The surface this binder covers is an exposed, partly hydrophobic loop, together with a neighbouring strand and the edge of a helix. It belongs to the double-headed protease inhibitor from the submandibular gland of the giant panda, Ailuropoda melanoleuca. The binder is a 63-residue minibinder with two helices.

Target sequence: MPVSSGDQAVVKNVDCSRYKTKGSDIPCPRHLDPICGTDHNTYSNECMFCMLTKNKGFQVRKLQDKKCDIECTQYSEICTMEFLPLCGSDGRQYANKCLFCNAVVNSRGTLYLAKQGLC

Starting binder sequence: GMSLDELIRLYNQYEQNFIKLRRYLKKKGDKEELKKAEKEFKKNAKVFNKLFEEAIKKEKKKQ

Every structure and binding effect described here is a computed prediction, and none was measured. All mutations are in the binder, and each mutant is compared with its parent, the best design up to that point.

## Mutant 1: Y24H

Y24, in the binder's first helix, rests against the target's I78. What does the smaller ring of Y24H do there?

Prediction: The mutation is harmful. Histidine still touches I78, but it is more polar and probably covers this hydrophobic side chain less well.

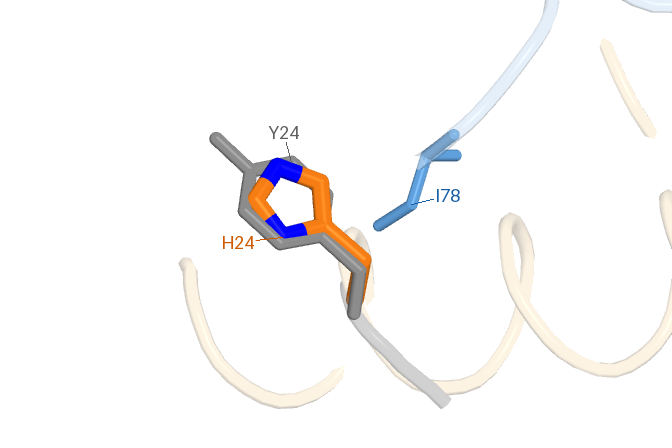
Y24H beside target I78, with the old side chain in gray, the new one in orange and target residues in blue. Here and below, any dashes link polar atoms that lie close in one sampled model; a bond that most other predictions lack is treated as absent in the text.

## Mutant 2: F48Y

F48, in the second helix, lies against the target's F83. What happens when F48Y adds a hydroxyl to its ring?

Prediction: This small addition is very harmful, and the mutant has no reliably modelled pose. The hydroxyl may be crowded, or buried without a hydrogen-bond partner.

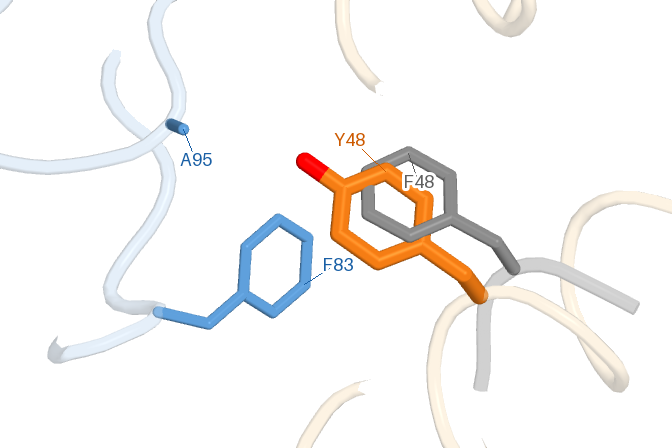
F48Y with target F83 and A95.

## Mutant 3: L21E

The binder's L21 contacts target I78 and M81 from the first helix. How does L21E, which puts an acid there, fare?

Prediction: It is severely harmful, leaving the binder's placement uncertain. A carboxylate between two hydrophobic side chains would likely lose water with nothing to compensate.

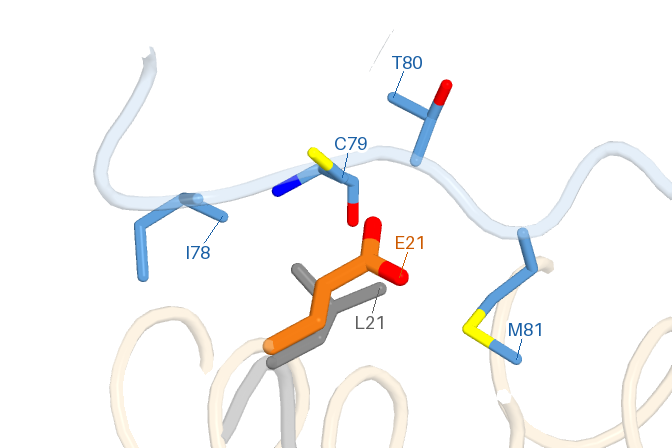
L21E with the target loop from I78 to M81.

## Mutant 4: Y14E

Y14, in the first helix, hydrogen-bonds to the backbone of target M81 and presses against M81 and A95. What comes of Y14E?

Prediction: The effect is very harmful, and no dependable complex emerges. Glutamate is shorter, charged and has no ring, so it probably reproduces neither the packing nor the hydrogen bond.

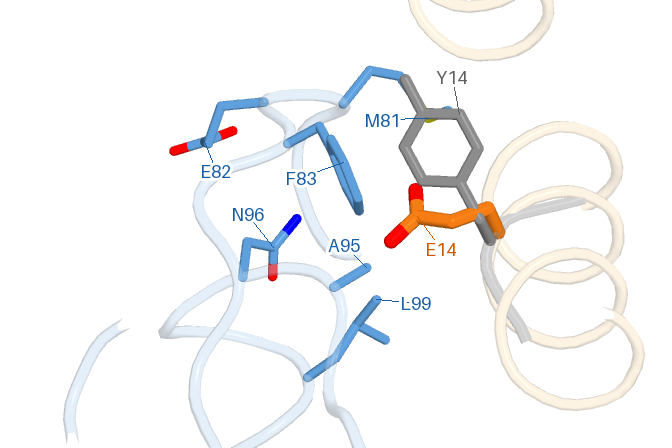
Y14E laid onto the parent's pose, near target M81, F83 and A95.

## Mutant 5: R9E

R9, in the first helix, touches the target's similarly charged R92 and hydrogen-bonds to the backbone of Q93. What does reversing its charge with R9E do?

Prediction: The reversal is helpful. E9 forms a salt bridge with R92, while the binder's Q13 picks up a hydrogen bond to the Q93 backbone and its K20 meets target I78. Relief of the repulsion between two arginines is a likely reason. R9E is carried forward.

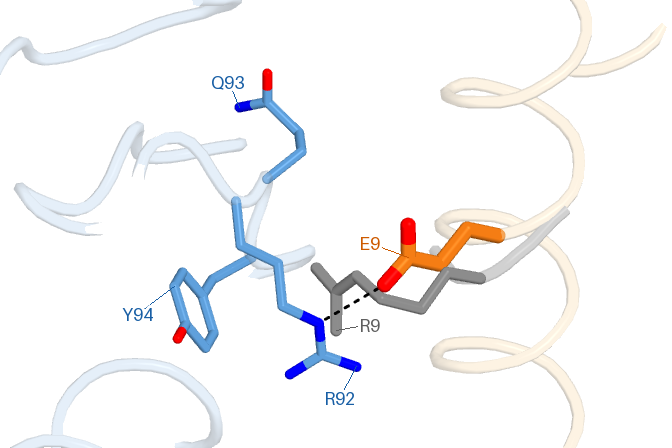
R9E with target R92, Q93 and Y94.

## Mutant 6: L10F and E38K

L10, in the first helix, sits against target F83, Q93, Y94 and A95, while E38, in the second, has no steady contact with the target. What is the result of combining L10F and E38K?

Prediction: Together they are helpful. F10 keeps the leucine's partners and adds target P85, while K38 makes no lasting contact. The binder's Y14 now reaches target F83 and its L21 reaches T80, although its N44 loses a hydrogen bond to the M81 backbone and its L51 leaves F83.

The ring plausibly fills this patch better, but neither mutation is tested alone, so the credit cannot be divided. Both join the parent.

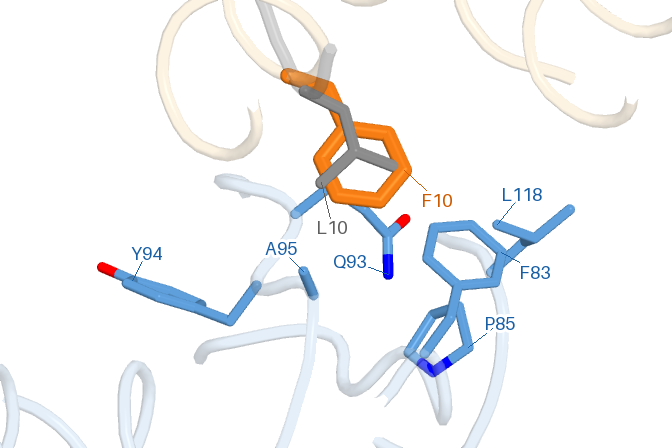
L10F with target F83, P85, Q93, Y94, A95 and L118.

## Mutant 7: F18I

F18 is one of several binder residues around target M81, which it meets from the first helix. What if F18I trades its ring for a branched chain?

Prediction: The trade is very harmful. I18 still touches M81, but the binder's F41 no longer does, and its N17 loses a hydrogen bond to the backbone of target C79. The ring may be needed to shape the pocket around the methionine.

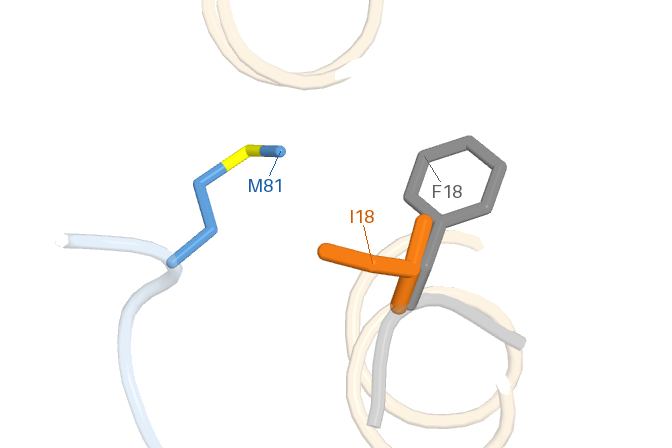
F18I beside target M81.

## Mutant 8: L21I and A37K

In the current parent, L21 contacts target T80 and M81, and A37, in the second helix, only grazes M81. How do L21I and A37K do together?

Prediction: The pair is harmful. K37 reaches M81, but I21 keeps only M81. The binder's Y14 leaves target F83, and its N17 and K20 lose hydrogen bonds to the backbones of C79 and E77. Either the altered branching or the new charge near the methionine could be responsible.

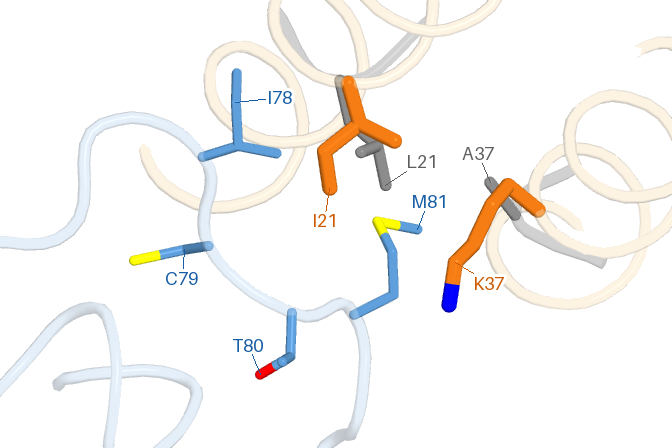
L21I and A37K with the target loop from I78 to M81.

## Mutant 9: K20R

K20, in the first helix, hydrogen-bonds to the backbone of target E77 and leans on I78. Does K20R make a difference?

Prediction: The mutation is harmless but brings no gain, so the parent keeps lysine. R20 retains the hydrogen bond and forms a salt bridge with E77, while giving up I78. These changes may roughly cancel.

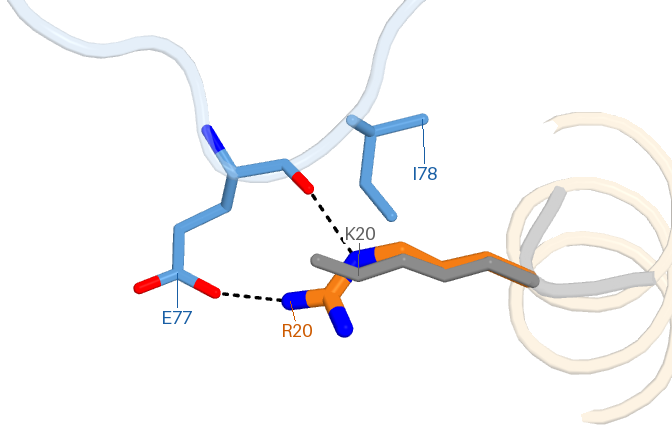
K20R with target E77 and I78.

## Mutant 10: F10W

The binder's F10 lies against target F83, P85, Q93, Y94 and A95. What does the larger ring system of F10W do?

Prediction: Here the extra bulk is harmful. W10 reaches target L118 but loses Y94, which suggests that tryptophan has to sit differently in a space better suited to phenylalanine.

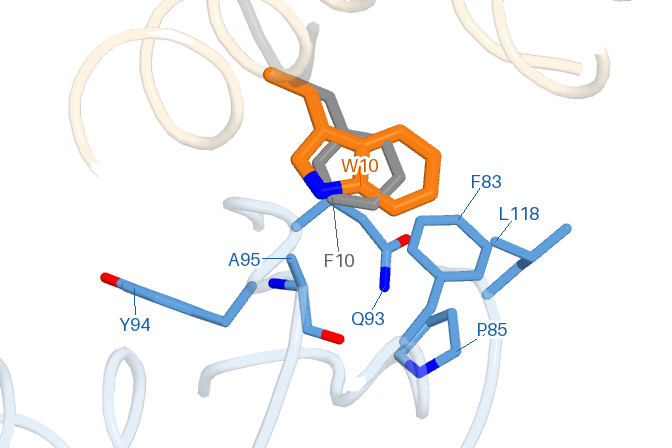
F10W with target F83, P85, Q93, Y94, A95 and L118.

## Mutant 11: E40Y

E40, in the second helix, touches target M81. What follows from making it aromatic with E40Y?

Prediction: The swap is neutral and is not kept. Y40 contacts both M81 and E82 of the target, and the binder's N17 also meets M81. The added contacts do not explain why nothing is gained.

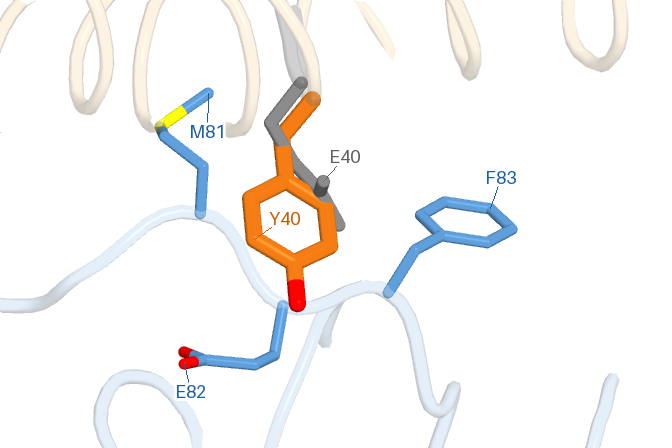
E40Y with target M81, E82 and F83.

## Mutant 12: V47I

V47, in the second helix, rests on target F83. How does the one extra carbon of V47I affect the design?

Prediction: It is harmless, with no real benefit, and valine stays. I47 still contacts F83, while the binder's F10 loses touch with target P85. Either branched hydrophobic residue seems adequate here.

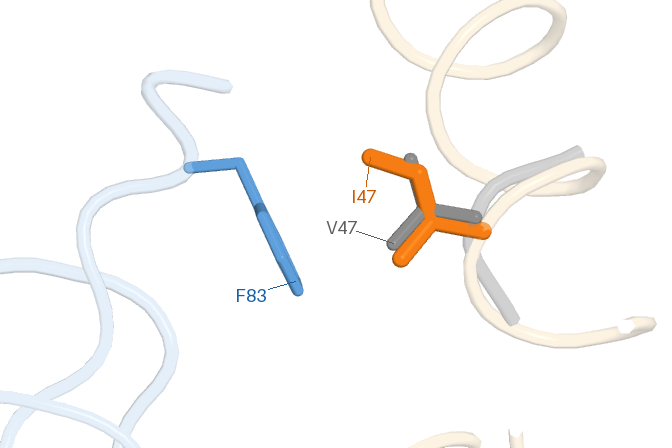
V47I beside target F83.

## Mutant 13: Q13I

Q13, in the first helix, hydrogen-bonds to the backbone of target Q93 and A95. What happens when Q13I makes it hydrophobic?

Prediction: Losing the amide is harmful. I13 makes neither hydrogen bond and only brushes target R92. The binder's L21 gains target I78, but its F10 loses P85 and its K20 loses the bond to E77. The target's backbone here probably needs a polar partner, which isoleucine cannot supply.

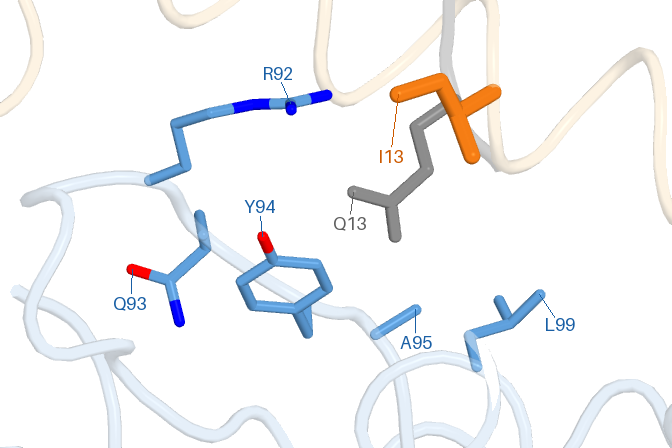
Q13I with target R92, Q93, Y94, A95 and L99.

## Mutant 14: Q13W and V47Y

The binder's Q13 bonds to the backbone of target Q93 and A95, and its V47 contacts F83. What do two large aromatics, Q13W and V47Y, do in their place?

Prediction: The combination is strongly harmful and yields no trustworthy pose. Tryptophan is unlikely to reproduce the glutamine's hydrogen bonds, and either ring could crowd the interface. Their separate effects are unknown.

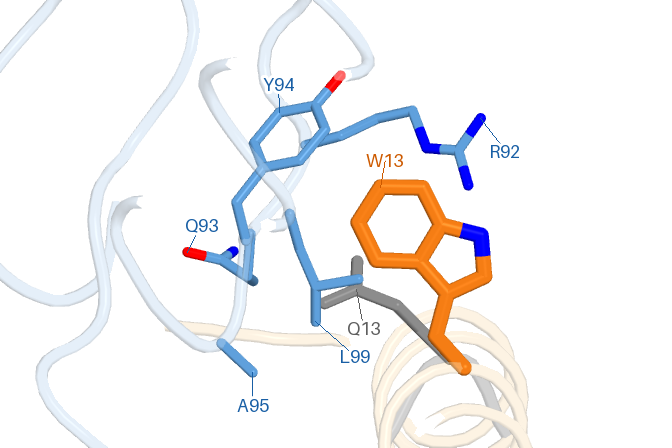
Q13W with target R92, Q93, Y94, A95 and L99.

## Mutant 15: E9H

The binder's E9 forms a salt bridge with target R92. How does E9H compare?

Prediction: Histidine is harmless, performing about as well, and the parent keeps glutamate. H9 hydrogen-bonds to R92 and lies against it. This suggests that the earlier gain from R9E owes more to removing a positive charge than to the salt bridge itself.

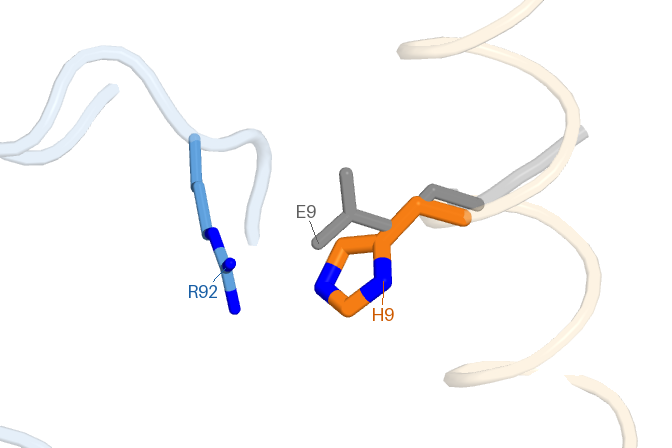
E9H beside target R92.

## Mutant 16: Y14F and K20D

The binder's Y14 hydrogen-bonds to the backbone of target M81 and contacts M81, F83 and A95. Its K20 bonds to the E77 backbone and touches I78. What is the effect of Y14F with K20D?

Prediction: This pairing is very harmful, and the binder cannot be placed with confidence. Phenylalanine lacks the hydrogen-bonding hydroxyl, and aspartate puts a negative charge near target E77. Either change, or both, could account for the loss.

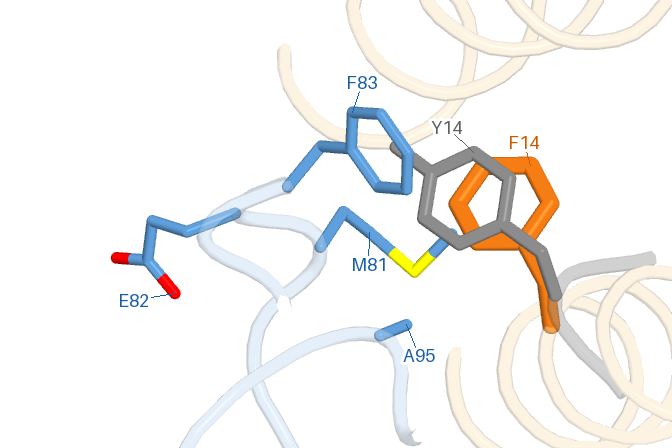
Y14F with target M81, E82, F83 and A95.

## Mutant 17: A37I

The binder's A37 makes only glancing contact with target M81. What does the larger side chain of A37I do?

Prediction: The outcome is neutral, so alanine stays. I37 settles against M81 and the binder's K20 gains a salt bridge with target E77, but its N17 loses the hydrogen bond to C79. There seems to be room here, with little reward for filling it.

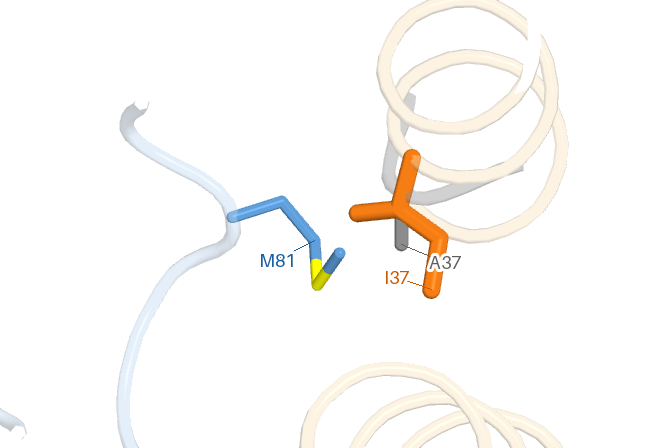
A37I beside target M81.

## The best design

The best design overall is mutant 6, which carries R9E, L10F and E38K. It is predicted to be a large improvement on the start, and its interface is modelled with confidence.

Final binder sequence: GMSLDELIEFYNQYEQNFIKLRRYLKKKGDKEELKKAKKEFKKNAKVFNKLFEEAIKKEKKKQ

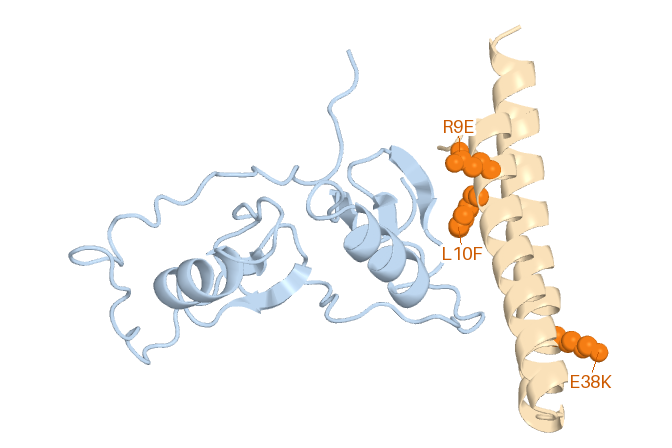
The final complex, with the target in pale blue, the binder in pale orange and the side chains that differ from the start as orange spheres.

## What this target wants

The predictions favor a close hydrophobic fit around target M81 and F83. The binder's Y14, F18, L21 and F41 surround M81, while F10, Y14, V47 and F48 meet F83. They favor tyrosine at binder position 14, leucine at 21 and phenylalanine at 18 and 48. Phenylalanine also suits position 10, though its gain is seen only alongside E38K. At 24, tyrosine is preferred to histidine against target I78.

They also favor polar partners for the target's exposed backbone. The binder's Q13 bonds to Q93 and A95, its Y14 to M81, and its N17 to C79 and T80, although position 17 is never varied. Binder position 9 does better with glutamate or histidine than with arginine opposite target R92, and position 20 accepts lysine or arginine near target E77.

The changes predicted to be harmful, and so best avoided, include acids at binder positions 14 and 21, isoleucine at 13 or 18, tryptophan at 10 and a hydroxyl on the ring at 48. Isoleucine at 37 or 47 and tyrosine at 40 are tolerated without benefit, so a larger side chain or an extra contact does not by itself improve predicted binding.